User: What surface does this 85-residue minibinder cover on its target, a transcriptional regulator from Halobacteriales?

Target: MAQDREHNESGQFVPEYSDEDVLGVFETVDGPVILSSDVVEELGCALETARQKLISLHEEGRLGRRKAGGRSLWWLVEDSGGDSE

Starting binder: SEAAFREIIRLSGAVAEQLRLMAEGIDFEENALLATDNLHRIGRGIKEHRSEFSEATYRMLSSTYRALSRANVALLAKSAREQAQ

Predicted complex (target, then binder):
Amino acid sequence: MAQDREHNESGQFVPEYSDEDVLGVFETVDGPVILSSDVVEELGCALETARQKLISLHEEGRLGRRKAGGRSLWWLVEDSGGDSE
Amino acid sequence: SEAAFREIIRLSGAVAEQLRLMAEGIDFEENALLATDNLHRIGRGIKEHRSEFSEATYRMLSSTYRALSRANVALLAKSAREQAQ
Repeated sequence: MAQDREHNESGQFVPEYSDEDVLGVFETVDGPVILSSDVVEELGCALETARQKLISLHEEGRLGRRKAGGRSLWWLVEDSGGDSE
Repeated sequence: SEAAFREIIRLSGAVAEQLRLMAEGIDFEENALLATDNLHRIGRGIKEHRSEFSEATYRMLSSTYRALSRANVALLAKSAREQAQ
């Protein structure tokens, strides 16, 4: 039974994922830095879906991004000193 | 347990060396990927074995983990600014 990822219709069907679902992966993998594949593994979503959400969060300034070895590393921008009006 | 403690200490030392190499620009991307993976293992190990550690040991391991994590993010963020150019 696939335990899986919702059935994997392998990227054809992907449950809708919120920004908070993606941000929660940082707590689940116990890391301040994650790979896109960590999001895939934790949420059961397609890699392209994971990348799109991570890119969106990065564009909003919520994540940093650094390419490494053909992959991307992502981290939370947790500057608690940044109090913008 | 003693085995969990030794493994976390070993991983912490490996991360410290990987961060030092990253700061010197030596094999940055490979070391960034290794440090990220090892930090996940450290964080998971601390969480999974929490009941086996005294409070003092837990605090020391967690403090070390947080310091290494902050250093990893700082190096990645600095390098990402350089890569974006």

Advisor: Binder helices 2 and 3 cover a target loop around Pro32 and Val33, plus strands bearing Ala68, Leu73 and Trp75. The target's charged Asp30, Arg66 and Arg71 accompany this largely nonpolar patch. All structures and binding effects here are computed, not measured.

User: Binder Glu29, in helix 2, forms a salt bridge with target Arg66, touches Ala68 and hydrogen-bonds to Gly69's backbone. Is E29S likely to hurt the interaction?

Advisor: No, predicted binding stays about the same. Serine keeps the Ala68 contact and hydrogen-bonds to Arg66, which may compensate for the salt bridge. The starting design remains the baseline, replaced only when a variant improves on it.

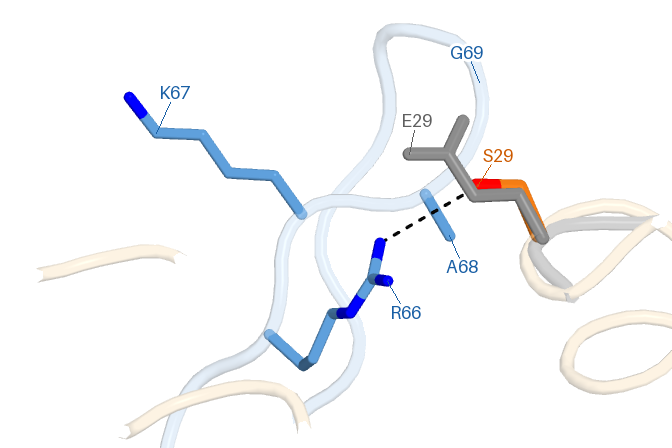
E29S near target Arg66 and Ala68, with the old side chain gray, the new one orange and target residues blue. Here and below, any dashes link polar atoms that lie close in one sampled model; the discussion ignores those that don't recur across predictions.

User: Binder Leu33, in helix 2, rests against target Ala68, Arg71 and Leu73. Would you expect L33Y to destabilise the complex?

Advisor: No, modelled stability is similar. Tyrosine trades Arg71 for target Leu35 and hydrogen-bonds to Ala68's backbone, while binder Leu39 gains target Pro32 and binder Thr36 loses Leu73. These changes may cancel out.

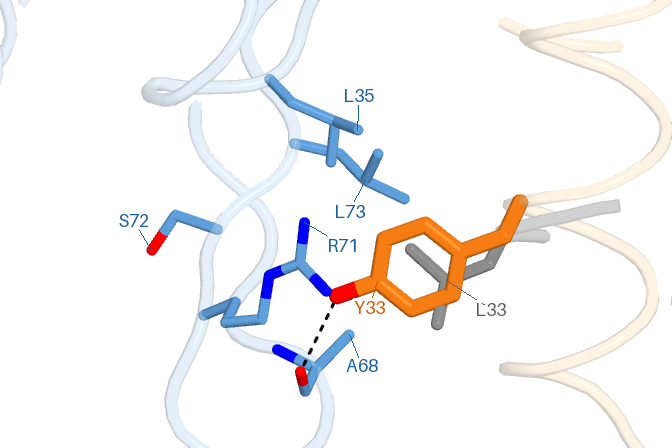
L33Y beside target Leu35, Ala68, Arg71 and Leu73.

User: Binder His40, in helix 2, touches target Val29 and hydrogen-bonds to Val33's backbone. Which way does affinity move with H40N?

Advisor: Downward, in the prediction. Asparagine keeps both interactions, so the contacts don't explain the drop.

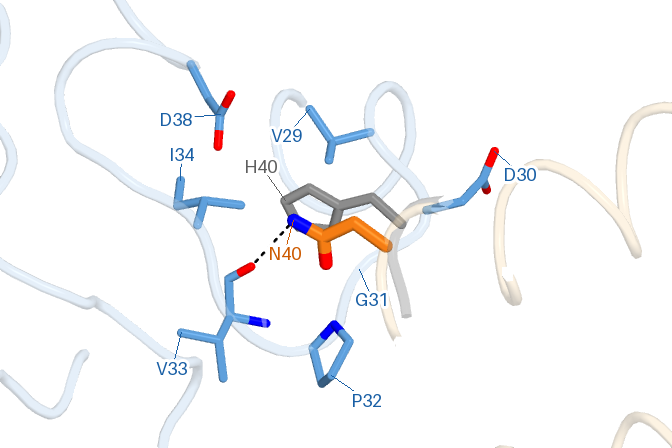
H40N near target Val29, Val33 and Asp38.

User: Binder Thr36, in helix 2, meets target Val33 and Leu73. Tell me what T36S does to affinity.

Advisor: It leaves predicted affinity roughly unchanged. Serine loses Leu73 but stays against Val33 and hydrogen-bonds to its backbone. Other contacts shift too, and threonine's methyl group seems dispensable.

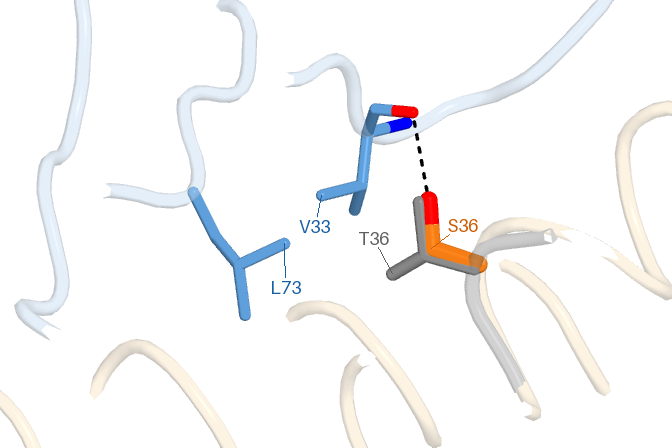
T36S with target Val33 and Leu73.

User: Binder Val73, in helix 3, lies against target Pro32 and Trp75. How would a variant differing only by V73E compare?

Advisor: Its expected affinity is lower than the baseline's. Glutamate reaches the same partners, but placing a charge against their nonpolar rings probably costs it favorable contact with water.

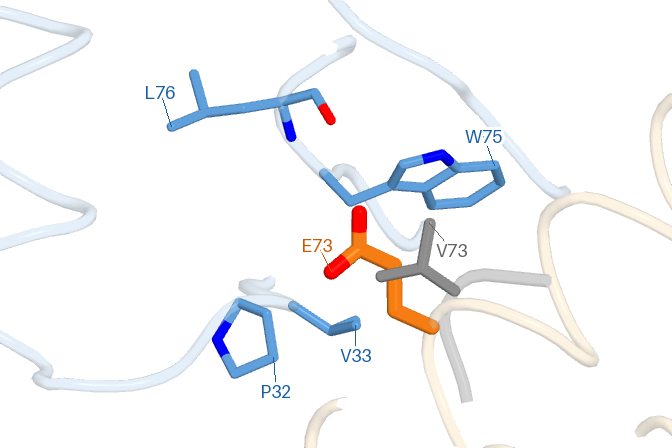
V73E beside target Pro32 and Trp75.

User: Binder Ala32, in helix 2, only grazes target Leu73. Does A32E improve or worsen binding?

Advisor: Neither; the prediction looks neutral. Glutamate contacts target Arg66, Ala68 and Leu73, forming a salt bridge with Arg66. Binder Glu29 loses that same bridge and its other contacts, so one acid apparently just replaces another.

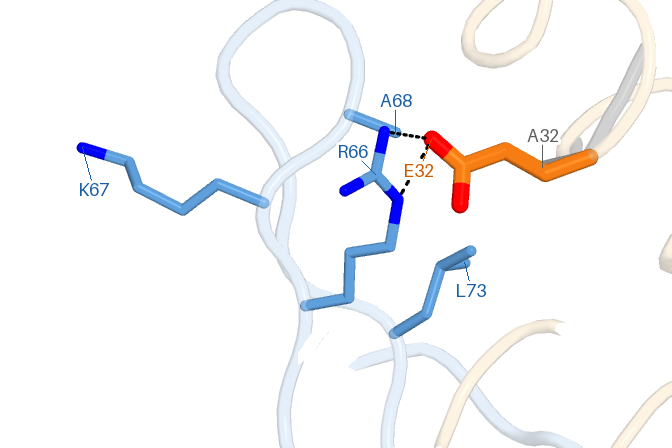
A32E near target Arg66, Ala68 and Leu73.

User: Back at binder His40, with its contacts to target Val29 and Val33, is H40R likely to hurt the interaction?

Advisor: No, it is predicted to help. Arginine keeps both and adds a salt bridge to target Asp38, so its reach and positive charge plausibly explain the gain. Binder Leu39 also picks up target Pro32, while binder Leu33 and Thr36 lose target Leu73. This variant becomes the baseline.

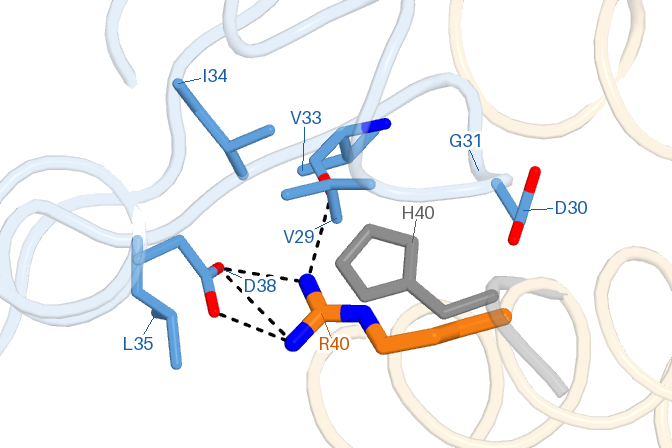
H40R with target Val29, Val33 and Asp38.

User: Binder Leu33 now touches only target Ala68. Would you expect L33A to destabilise the complex?

Advisor: Yes, the modelled complex is less stable. Alanine makes no lasting contact with the target, probably because it is too short.

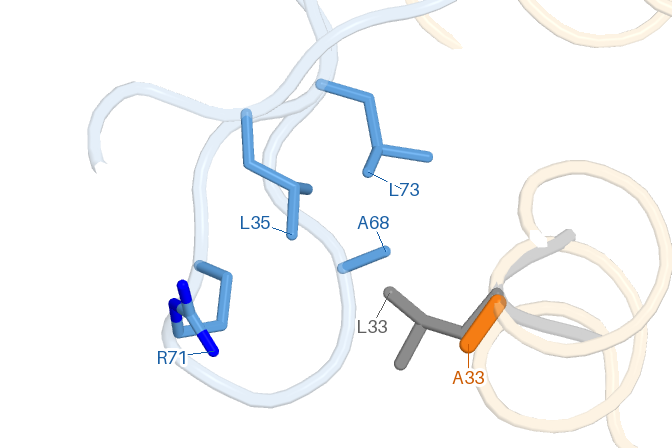
L33A near target Leu35, Ala68 and Leu73.

User: Binder Ala77, in helix 3, sits against target Trp75. Which way does affinity move with A77L?

Advisor: Predicted affinity moves down. Leucine still touches only Trp75, so the contacts leave the cause unclear.

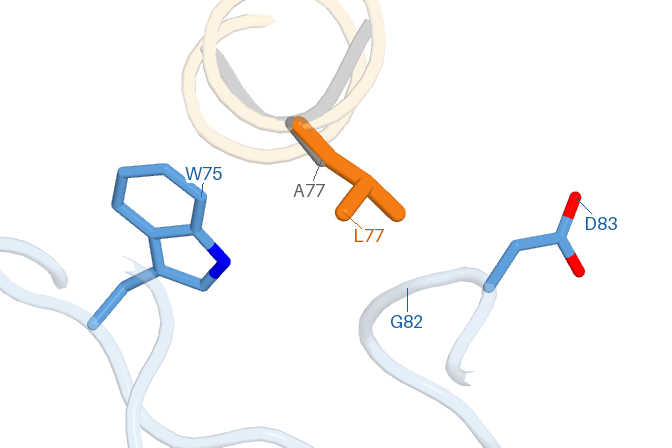
A77L beside target Trp75.

User: Take binder Leu33 again, resting on target Ala68. What does L33F do to affinity?

Advisor: It raises computed affinity. Phenylalanine spans target Leu35, Ala68, Arg71 and Leu73. Elsewhere, binder Gln83 gains a hydrogen bond to target Lys67's backbone, and binder Leu76 loses Leu73. A broad nonpolar ring seems to suit this patch. Tyrosine's neutral result could reflect its hydroxyl or the earlier baseline. L33F joins H40R in the baseline.

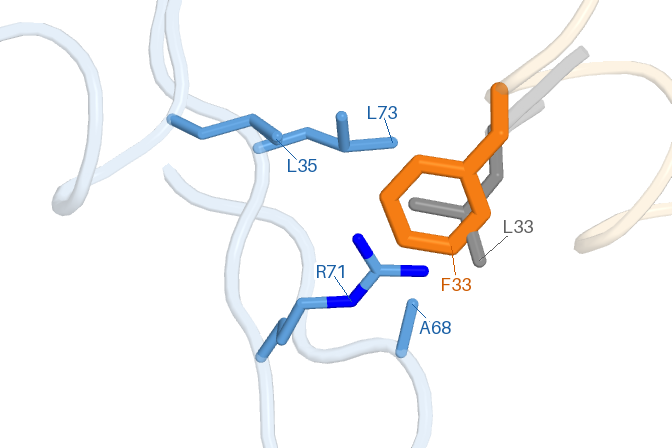
L33F with target Leu35, Ala68, Arg71 and Leu73.

User: Binder Arg40 engages target Val29, Val33 and Asp38. Imagine a variant differing only by R40Y. How would its affinity compare?

Advisor: It is predicted to be far lower. Tyrosine retains only Val29, and losing both the salt bridge and the backbone hydrogen bond is the likely cause.

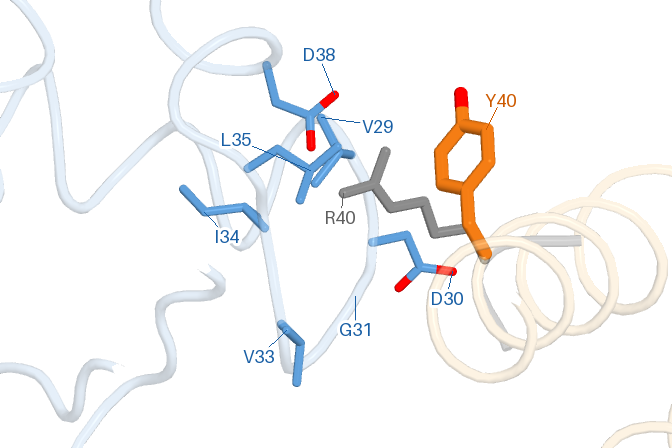
R40Y near target Val29, Val33 and Asp38.

User: Binder Gln83, in helix 3, touches target Arg66 and Lys67, hydrogen-bonding to the latter's backbone. Does Q83A improve or worsen binding?

Advisor: It worsens predicted binding. Alanine holds none of these contacts, suggesting that glutamine's length and amide help secure this end of the helix.

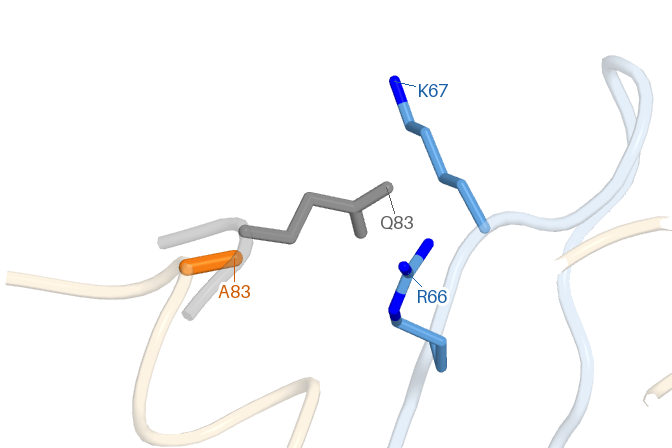
Q83A beside target Arg66 and Lys67.

User: Binder Leu76, in helix 3, nestles among target Val33, Arg66 and Trp75. Is L76Y likely to hurt the interaction?

Advisor: Yes, the predicted loss is large. Tyrosine keeps Val33 and Trp75 but exchanges Arg66 for target Leu73. Its rigid, polar-tipped ring may fit poorly in a space that suits leucine.

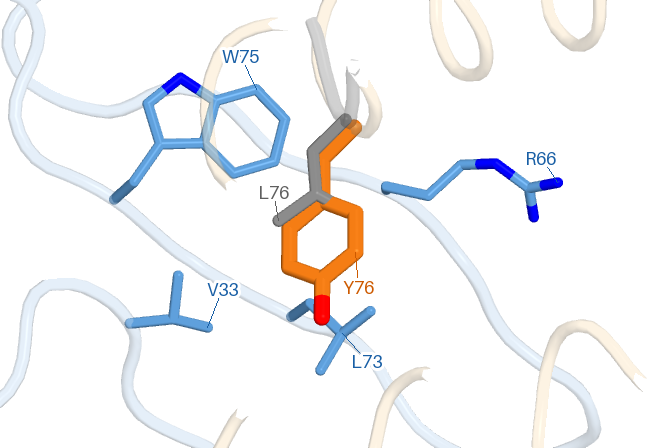
L76Y among target Val33, Arg66, Leu73 and Trp75.

User: Binder Thr36 now contacts just target Val33. Would you expect T36M to destabilise the complex?

Advisor: No, computed stability is about the same. Methionine adds target Leu35, but confining a flexible side chain may offset that extra contact.

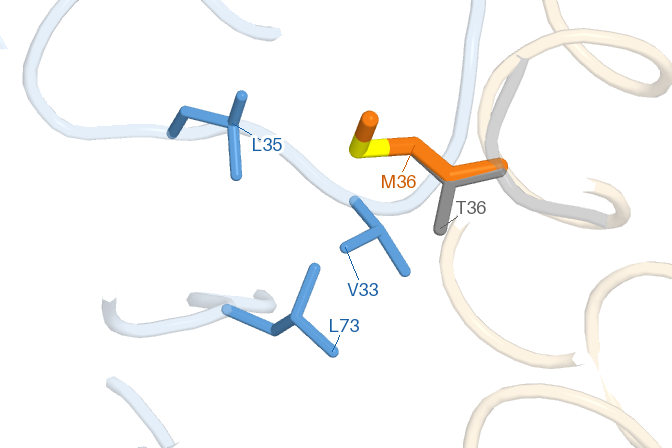
T36M with target Val33, Leu35 and Leu73.

User: Binder Asn72, in helix 3, only brushes target Pro32 and Val33. Where does affinity go with N72P?

Advisor: Downward, according to the prediction. Proline has no persistent target contact. It also lacks the backbone NH used in helical hydrogen bonding, so it may distort helix 3.

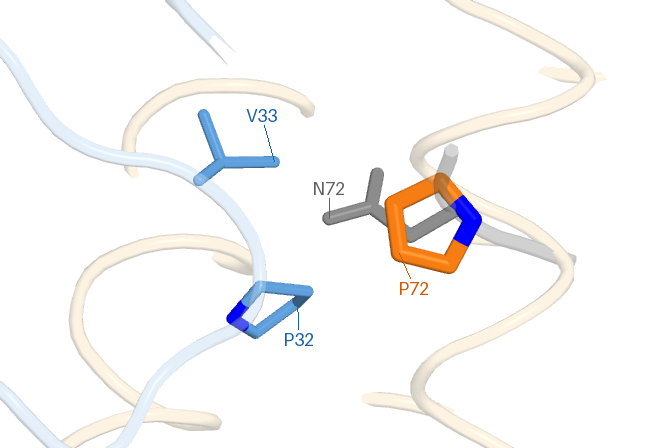
N72P near target Pro32 and Val33.

User: Binder Phe33 covers target Leu35, Ala68, Arg71 and Leu73. Tell me what F33E does to affinity.

Advisor: It sharply lowers predicted affinity. Glutamate makes only a salt bridge with Arg71, and binder Gln83 loses its backbone hydrogen bond. Even with binder Arg44 newly pairing with target Asp30, charge apparently cannot replace the nonpolar packing.

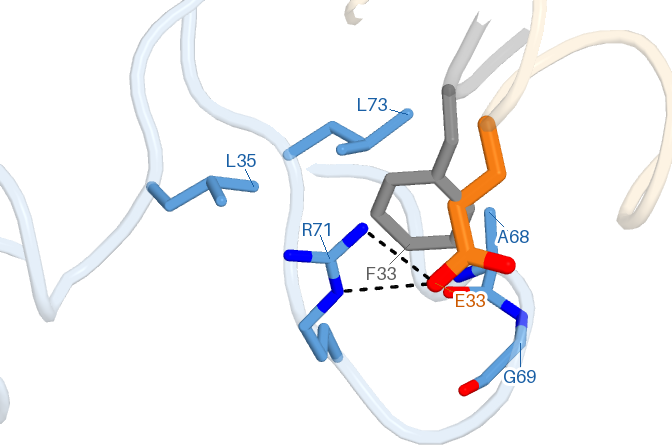
F33E beside target Leu35, Ala68, Arg71 and Leu73.

User: Binder Glu29 pairs with target Arg66 and touches Ala68. How would a variant with E29F compare with the baseline?

Advisor: Its modelled affinity is much lower. Phenylalanine touches both but cannot form the salt bridge, and binder Phe28, Leu76 and Ser79 lose their packing against Arg66. Since serine is tolerated, the trouble may be a bulky ring that disturbs Arg66 without offering a hydrogen bond.

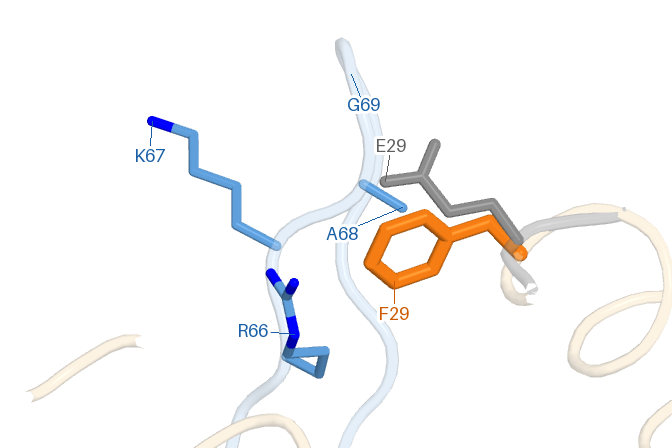
E29F near target Arg66 and Ala68.

User: Returning to binder Ala77, against target Trp75, does A77I improve or worsen binding?

Advisor: Neither, as far as the prediction shows. Isoleucine keeps Trp75, which binder Ala80 now touches too. Given leucine's result, shape may matter more than size here.

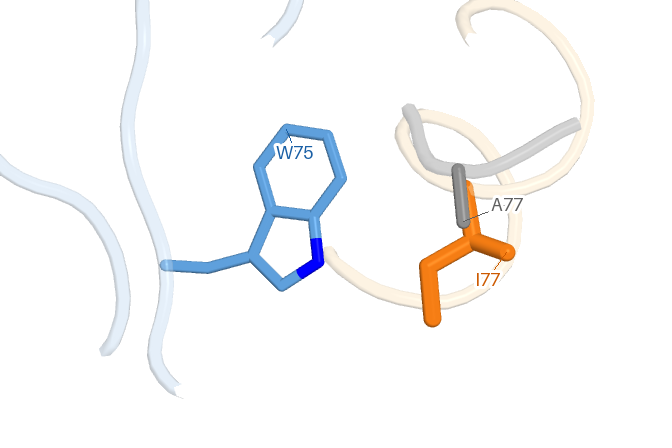
A77I beside target Trp75.

User: Binder Asn72 still skims target Pro32 and Val33. Is N72H likely to hurt the interaction?

Advisor: No, expected binding is roughly unchanged. Histidine settles against Val33 and binder Leu76 regains target Leu73, apparently adding too little to matter.

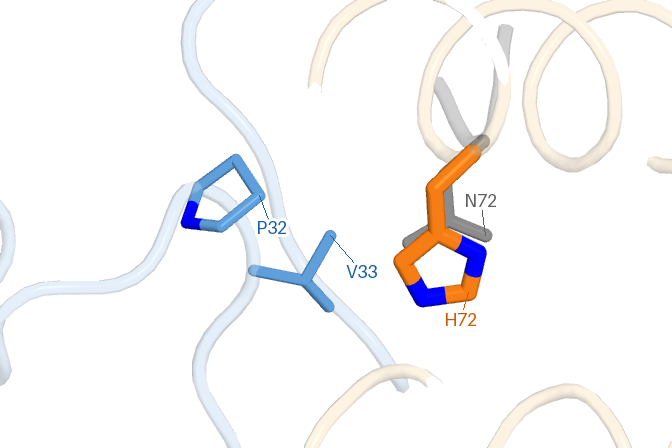
N72H with target Pro32 and Val33.

User: Which design comes out best overall?

Advisor: The baseline carrying the substitutions H40R and L33F. It is predicted to bind far better than the starting design, and its interface is modelled with confidence.

Final binder: SEAAFREIIRLSGAVAEQLRLMAEGIDFEENAFLATDNLRRIGRGIKEHRSEFSEATYRMLSSTYRALSRANVALLAKSAREQAQ

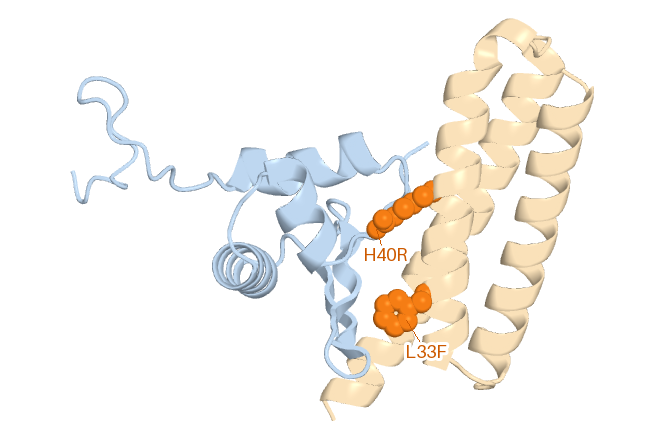
The whole final complex, with the target pale blue, the binder pale orange and the L33F and H40R side chains as orange spheres.

User: What does this target want from a binder?

Advisor: On binder helix 2, the predictions favor a nonpolar aromatic ring at position 33, covering the target patch around Leu35 and Leu73. They also favor arginine at 40, reaching target Asp38 while holding Val33's backbone. Binder position 29 suits a polar partner for target Arg66, either glutamate or serine.

On helix 3, they favor keeping valine at 73 and leucine at 76 against target Trp75, and glutamine at 83 for target Lys67's backbone. The binder tolerates serine or methionine at 36, histidine at 72 and isoleucine at 77, without predicted gain.

The predictions disfavor alanine or glutamate at binder position 33, asparagine or tyrosine at 40, and phenylalanine at 29. On helix 3, they argue against proline at 72, glutamate at 73, tyrosine at 76, leucine at 77 and alanine at 83.